# Reading an antibody interface with a DUF2795 protein

The target is a DUF2795 domain-containing protein from Actinomycetaceae.

Target sequence: MREIYEQLAKGLFPIADQVRDDGESGLEELEYLYKYDPAAAISSASDTLINHDVKLPDHLYELFKQVGQPGDYLDEDFADLEEIYLRQ

Starting antibody Fv, numbered sequentially along each chain: VH: QVQLQQSGPRLVRPSQTLSLTCAISGDSVSSSLVIWSWIRQSPSRGLEWLGRTLYAGRWRNEYAVSVKSRITVNPDTSRNQFTLQLNSVTPEDTALYYCARFNIRDDDDDRFYWGQGTLVTVSS VL: QSALTQPASVSGSPGQSITISCTGTSSDVGEDYEVTWYQQHPDKAPKVLLYYNSRRASGVSSRFSGSKSGNTASLTISGLQAEDQADYHCSSWLFFSEWVFGGGTKLTVL

Backbone model:
């Protein structure tokens, strides 16, 4: 579980930083938050992708799927990301 | 200067709901990189983190496994405060309750603030 | 169950150095975890001494120092004084956003 979160953060945070508006968390803020609250940091980065309708790369989709099942903390985030991912 | 002012009842009957409020001055409950927590302390269990809220694109709540079925932490931006609700209390919930602010990014003495503590007794 | 283990008590004489340990004991607590140390005098809220394993909070004496090796963080108090008699706690986070505290260490200055 921890390794999956680390791989998600490594891939997801740079994408979120690239597409974000000024009011959204940048790479440094996400990395600080991850240190104390990994799930909240991944969720914050996910919101940025969702707000900008950004499709996950395939490998991040498969990783997120492992930690975004119903009942997981990230389940709502994954549902929104999956909707975008499958839409094309 | 950040300050946390706690309020709420000090005696709660078993099976009732414990409700505490933490009012914030000198910061916003919606500040980025700030975690708002409830922590309790008892002689038998020491310091025990109960749960937190934070704003990171949306409100994110997390609770300790030991209380997850009974706890809610609610932010209130209009009053600049956050609350604890702990349902179905028993005498084992008797403790000194603290609210706390953790500024993840701060490199000075503004990093950690604790409220004054509220001793809550759960007794018939 | 605490994922952080501290000795229940330690003691020392004025002027000596003492060390209090905080050890991660679960697979979710390891050498990458950042540890915060607190001092608590009777009837007072905990006060932060060190964060990020070794960084002193503002106004904290340089007699307090910290280090971390593997899964064990250490708080060292040099030049022990009577006022150092207190409870000392460590904290860190578990994966999945749980914050945990060690069981606390009572320091007695003899």
């Amino acid at each position: 579980m921890r390794e999956i979160y680390e791989q998600l953060a490594k891939g997801l945070f740079p994408i979120a930083d690239q597409v974000r508006d000024d009011g959204e968390s940048g790479l440094e803020e996400l990395e600080y938050l991850y240190k104390y609250d990994p799930a909240a940091a991944i969720s914050s980065a996910s919101d940025t992708l969702i707000n900008h309708d950004v499709k996950l790369p395939d490998h991040l989709y498969e990783l997120f799927k492992q930690v975004g099942q119903p009942g997981d903390y990230l389940d709502e985030d994954f549902a929104d990301l999956e909707e975008i991912y499958l839409r094309q | 200067q950040v300050q946390l002012q706690q309020s709420g009842p000090r005696l709660v009957r078993p099976s009732q709901t414990l409700s505490l409020t933490c009012a914030i001055s000198g910061d916003s409950v919606s500040s980025s990189l700030v975690i708002w927590s409830w922590i309790r302390q008892s002689p038998s269990r020491g310091l025990e983190w109960l749960g937190r809220t934070l704003y990171a694109g949306r409100w994110r709540n997390e609770y300790a496994v030991s209380v997850k079925s009974r706890i809610t932490v609610n932010p209130d931006t209009s009053r600049n405060q956050f609350t604890l609700q702990l349902n179905s209390v028993t005498p084992e919930d008797t403790a000194l309750y603290y609210c706390a602010r953790f500024n993840i990014r701060d490199d000075d003495d503004d990093r950690f603030y604790w409220g004054q503590g509220t001793l809550v007794t759960v007794s018939s | 169950q605490s994922a952080l283990t501290q000795p229940a008590s330690v003691s020392g004489s004025p002027g000596q150095s003492i060390t209090i340990s905080c050890t991660g004991t679960s697979s979710d607590v390891g050498e990458d975890y950042e540890v915060t140390w607190y001092q608590q005098h009777p009837d007072k809220a905990p006060k932060v001494l060190l964060y990020y394993n070794s960084r002193r909070a503002s106004g904290v004496s340089s007699r307090f120092s910290g280090s971390k090796s593997g899964n064990t963080a250490s708080l060292t108090i040099s030049g022990l004084q009577a006022e150092d008699q207190a409870d000392y706690h460590c904290s860190s986070w578990l994966f999945f956003s749980e914050w945990v505290f060690g069981g606390g260490t009572k320091l007695t200055v003899l």

The structures and binding outcomes here are all computed predictions, with no measured affinities behind them.

## The light-chain loops

Q: Light S97, in CDR-L3, rests against target D37 and hydrogen-bonds to it. What's the binding verdict on light S97→M?

A: Indifferent: no real change is predicted, so the starting design remains the reference, the best so far. Methionine touches target D37, A39 and Y73, perhaps offsetting the lost hydrogen bond.

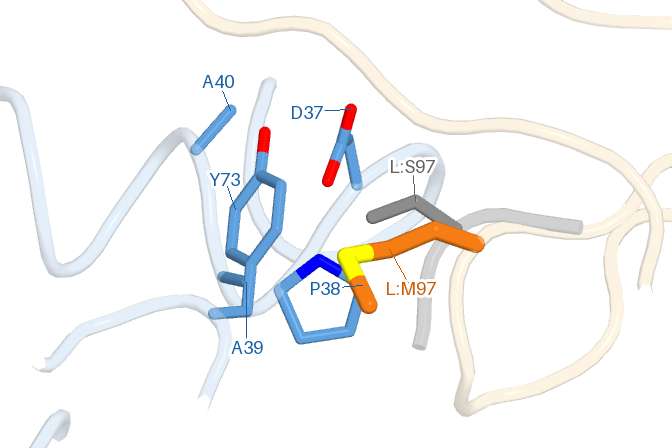
Light S97→M, with the old side chain gray, the new one orange, and target residues including D37, A39 and Y73 blue. These views use one predicted model apiece and draw its polar contacts as dashes; the description keeps to bonds found in a majority of the models.

Q: Is light S97→K, replacing that same partner of target D37, predicted to give the better binder?

A: Yes, predicted better, and it becomes the reference. Lysine reaches the same residues as methionine but adds a salt bridge to target D37, which may explain the difference.

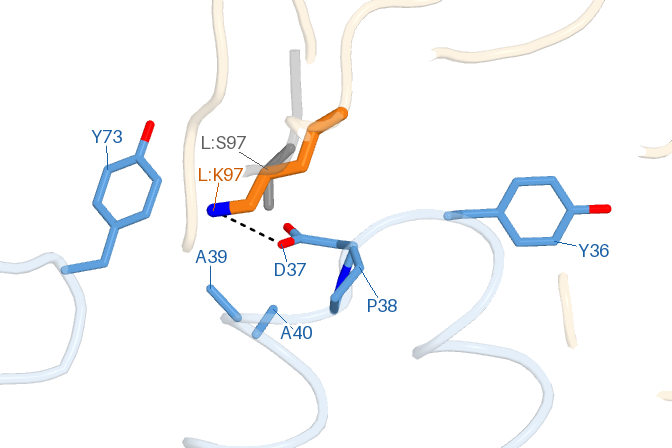
Light S97→K beside target D37, A39 and Y73.

Q: Light E34, in CDR-L1, only grazes target K35. Hypothetically, would light E34→A make binding worse or better?

A: Far worse, in the prediction. Alanine's backbone hydrogen-bonds to that of target K35, while light K97 loses some packing. Removing a negative charge near a lysine may hurt, but the contacts hardly explain so large a drop.

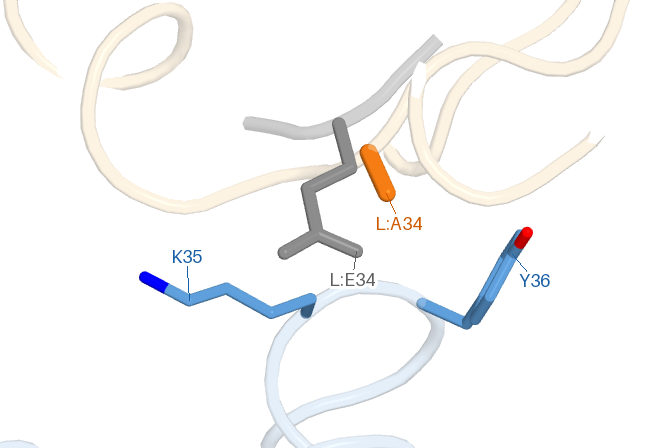
Light E34→A near target K35 and Y36, with the old binder overlaid on the new pose.

Q: Light K97 touches target A39 and Y73 and pairs with D37. Is complex formation favoured or disfavoured by light K97→I?

A: Disfavoured, as modelled. Isoleucine merely brushes target Y5, and light F95 loses target Y5 and P38. A side chain branched near the backbone may fit this loop poorly.

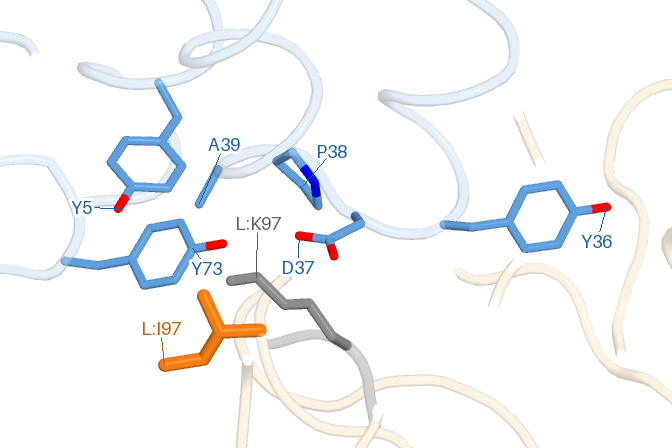
Light K97→I among target Y5, D37, A39 and Y73.

## CDR-H1 and the aromatics of CDR-L3

Q: Heavy L33 lies against target E29. What's the verdict on heavy L33→K?

A: Unfavourable: much weaker predicted binding. Lysine adds a salt bridge to target E29, but heavy L54, R58 and R60 each lose a contact. The charge pair probably cannot repay the loss of leucine's hydrophobic surface and the disturbance nearby.

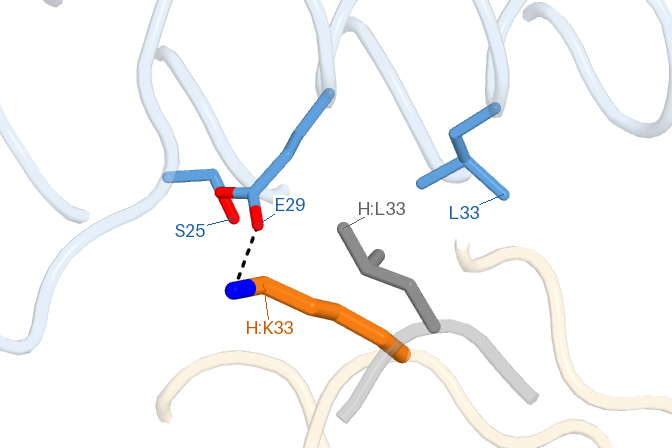
Heavy L33→K beside target S25, E29 and L33.

Q: Light F95 nestles against target R2, Y5 and P38. Is the light F95→D variant predicted to be the better binder?

A: No, predicted worse. Aspartate forms a salt bridge with target R2, but the ring's packing disappears and the pose shifts. This patch seems to need a broad nonpolar surface more than a matching charge.

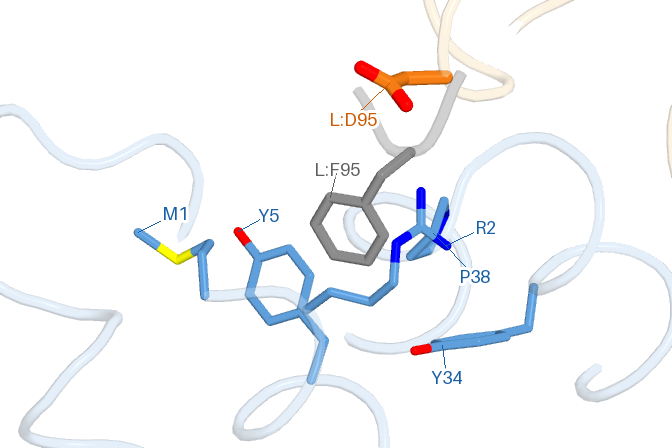
Light F95→D facing target R2, Y5 and P38.

Q: Heavy I35 contacts target Y36. Would heavy I35→L make binding worse or better?

A: Neither, by prediction, and the reference keeps isoleucine. Leucine has no stable contact with the target, suggesting that this particular touch on Y36 contributes little.

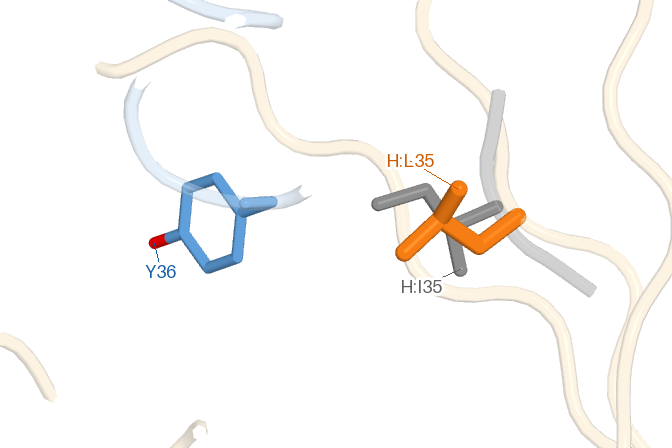
Heavy I35→L near target Y36.

Q: Light W93 presses against target K35 and Y36 and hydrogen-bonds to the K35 backbone. Does light W93→Y favour or disfavour the complex?

A: The modelled complex is disfavoured. Tyrosine lies against target Y36, D37 and P38 but lacks the backbone bond. Tryptophan's larger ring and its NH donor probably suit this spot better.

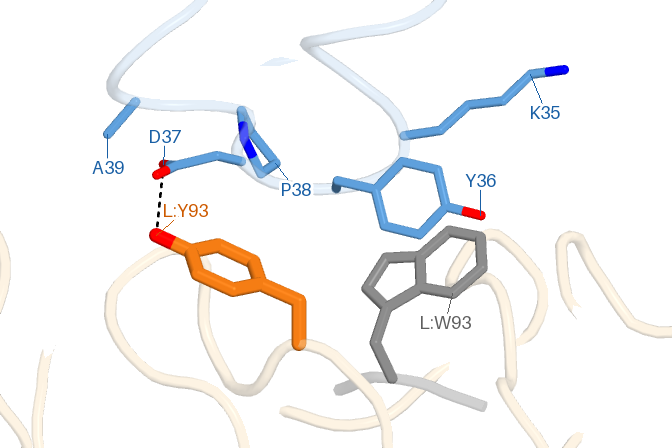
Light W93→Y alongside target K35, Y36, D37 and P38.

## CDR-H3 beside target Y32

Q: Heavy D106 leans on target Y32. What's the binding verdict on heavy D106→E?

A: Indifferent: predicted binding is about the same, so aspartate stays. The longer glutamate keeps target Y32 and reaches K35 for a salt bridge. Such pairs often gain little, because both charges must give up some water.

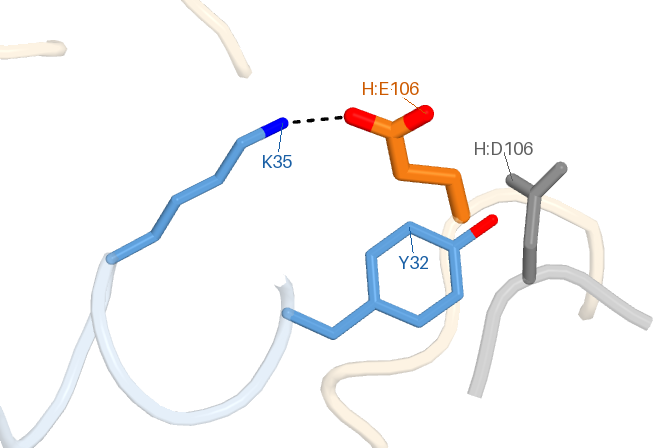
Heavy D106→E near target Y32 and K35, with the old binder overlaid on the new pose.

Q: Is heavy D106→M, at that same contact with target Y32, expected to bind better?

A: No, predicted worse. Methionine still touches target Y32, though heavy L54 and R60 lose some packing. Since glutamate is tolerated, the position may prefer an acidic side chain.

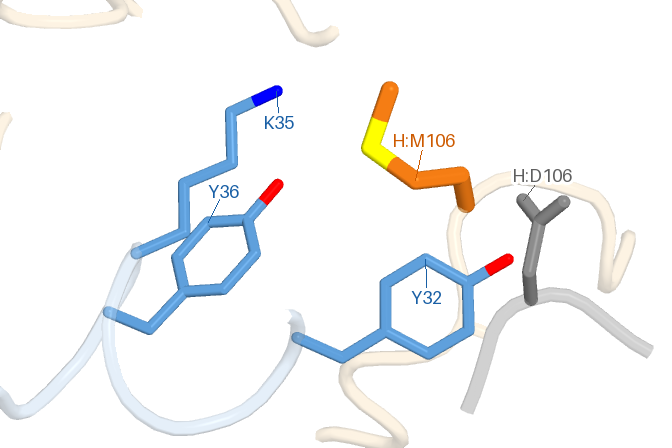
Heavy D106→M near target Y32, K35 and Y36, with the old binder overlaid on the new pose.

## CDR-H2 along the target helix

Q: Heavy A56 makes only glancing contact with target L33 and S44. Would heavy A56→G make binding worse or better?

A: Worse, as computed. Glycine just skims target S44, and losses elsewhere include the salt bridge from heavy R105 to target E29. Alanine may help by limiting the loop's flexibility.

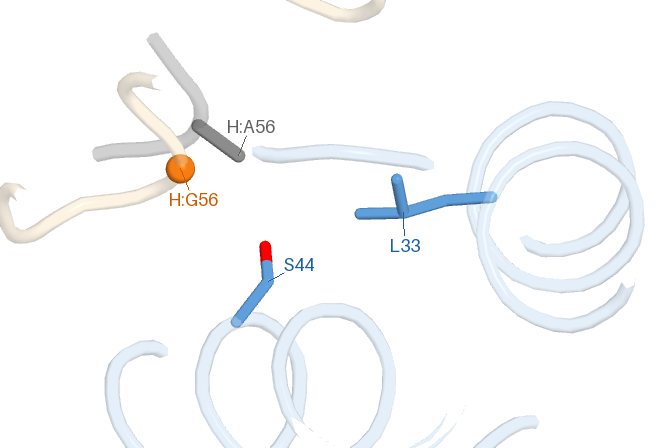
Heavy A56→G near target L33 and S44.

Q: Heavy R58 hydrogen-bonds to target S43 and forms salt bridges with D47 and D77. Is complex formation favoured or disfavoured by heavy R58→I?

A: Disfavoured, in the prediction. Isoleucine scarcely reaches target D47. The likely cost is leaving an acidic patch without its long, positively charged partner.

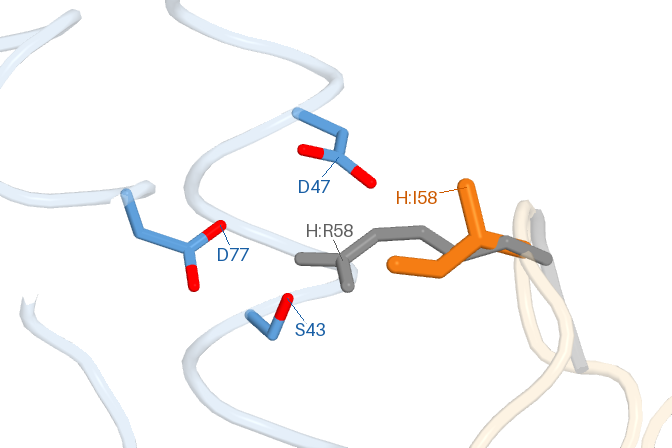
Heavy R58→I facing target S43, D47 and D77.

Q: Heavy G57 has no consistent contact with the target. What's the verdict on heavy G57→N?

A: Favourable: stronger predicted binding, and the change joins light K97 in the reference. Asparagine hydrogen-bonds to both the backbone and side chain of target S44, while heavy S32 gains a bond to target E29. The amide plausibly anchors the loop where glycine has no side chain to offer.

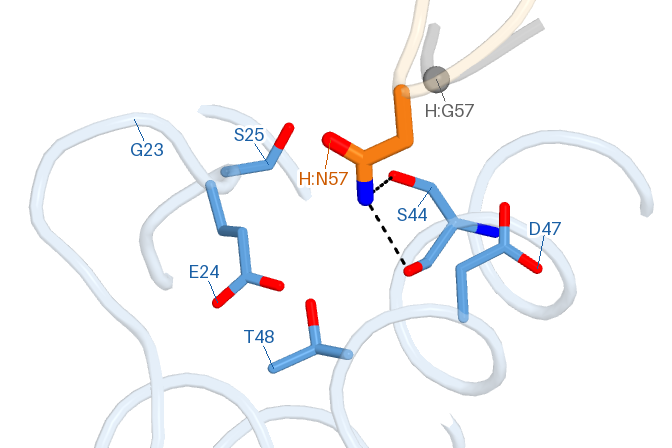
Heavy G57→N beside target S44, D47 and T48.

## Around target Y36 and its neighbours

Q: In this reference, light K97 no longer holds any steady target contact. Is the light K97→G variant predicted to be the better binder?

A: Yes, predicted better, so glycine replaces lysine in the reference. It only brushes target Y36 and D37, but heavy E62 gains a hydrogen bond to target Y73, and light D32 meets target R2. With its salt bridge already gone, lysine may have been bulk that kept other residues from settling.

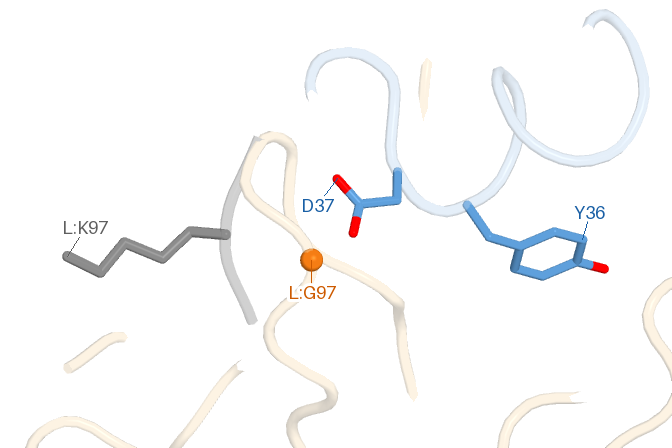
Light K97→G near target Y36 and D37.

Q: Heavy R60 lies along target A40, S43 and S44, with a hydrogen bond to S43 and a salt bridge to D47. Would heavy R60→H make binding worse or better?

A: Worse, by prediction. Histidine keeps target A40 and hydrogen-bonds to Y73, but heavy positions 58 and 60 both lose their bridges to target D47. Shorter and mostly neutral, histidine seems a poor substitute here.

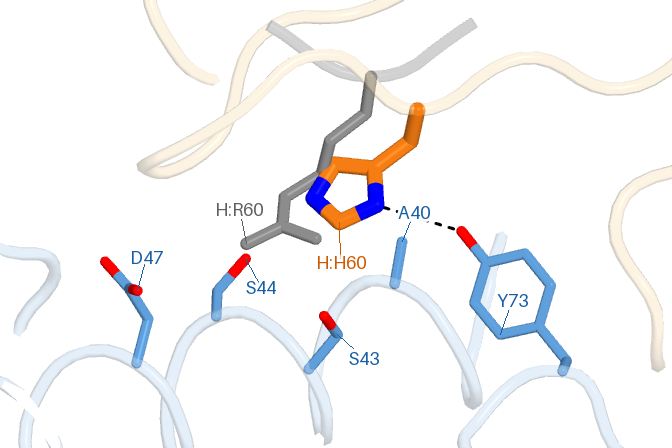
Heavy R60→H among target A40, S43, D47 and Y73.

Q: Light L94 has only faint contact with target Y36. Is complex formation favoured or disfavoured by light L94→G?

A: Neither; predicted formation is essentially unaffected, and leucine stays. Glycine's contact with target Y36 is similarly faint, so this side chain probably carries little of the interface.

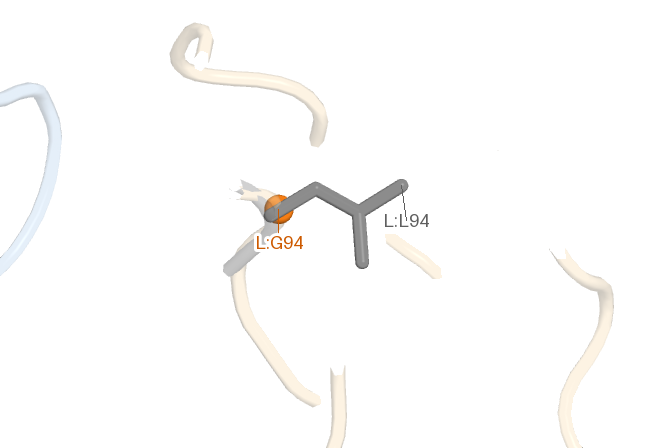
Light L94→G, with no target residue near enough to draw.

Q: Heavy I104, in CDR-H3, sits against target Y32, L33 and Y36. What's the binding verdict on heavy I104→M?

A: Favourable: binding is predicted to strengthen, and this variant becomes the reference. Methionine keeps target L33 and Y36 but gives up Y32. Heavy L54 regains target L33 and light Y52 hydrogen-bonds to target K35, while some other contacts fade. A flexible, unbranched chain may fit more easily, though these mixed exchanges leave the reason uncertain.

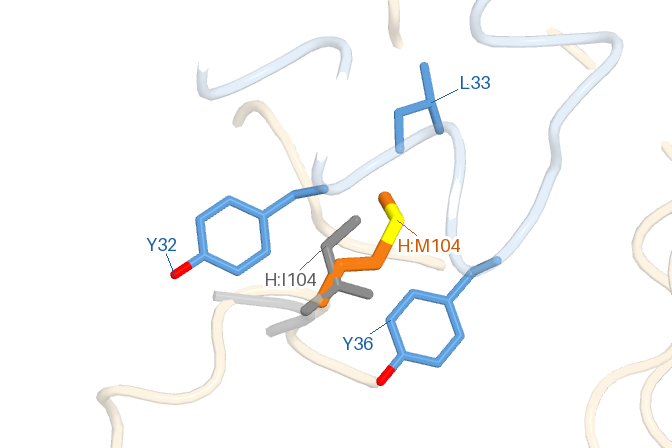
Heavy I104→M against target Y32, L33 and Y36.

## What the target asks of a binder

The best design overall carries heavy G57→N, heavy I104→M and light S97→G. It is predicted to bind far better than the start, and its interface is modelled with confidence.

Final sequence: VH: QVQLQQSGPRLVRPSQTLSLTCAISGDSVSSSLVIWSWIRQSPSRGLEWLGRTLYANRWRNEYAVSVKSRITVNPDTSRNQFTLQLNSVTPEDTALYYCARFNMRDDDDDRFYWGQGTLVTVSS VL: QSALTQPASVSGSPGQSITISCTGTSSDVGEDYEVTWYQQHPDKAPKVLLYYNSRRASGVSSRFSGSKSGNTASLTISGLQAEDQADYHCSSWLFFGEWVFGGGTKLTVL

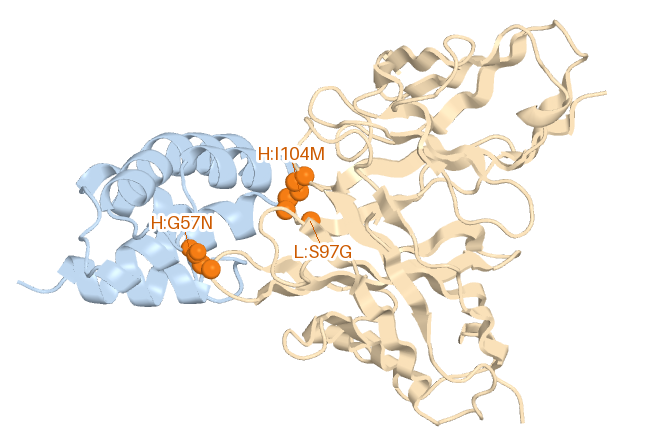
The whole final complex, with the target pale blue, the binder pale orange, and side chains differing from the start as orange spheres.

The predictions favour hydrophobic and aromatic packing around target L33 and Y36, with leucine at heavy 33, methionine at heavy 104 and tryptophan at light 93. Light F95 supplies a further ring against target R2, Y5 and P38.

Around target S43, S44, D47 and D77, they favour polar partners: arginines at heavy 58 and 60 for the acids, and asparagine at heavy 57, which in the final model hydrogen-bonds to target S44 and T48. They also favour keeping light E34, heavy A56 and an acidic residue at heavy 106. With heavy N57 present, glycine is preferred to lysine at light 97.

The changes to avoid most, by these predictions, are heavy L33→K and light E34→A, followed by replacing the tested rings or arginines with smaller residues. A new salt bridge does not guarantee a gain, and a residue with little direct contact is not necessarily free to change.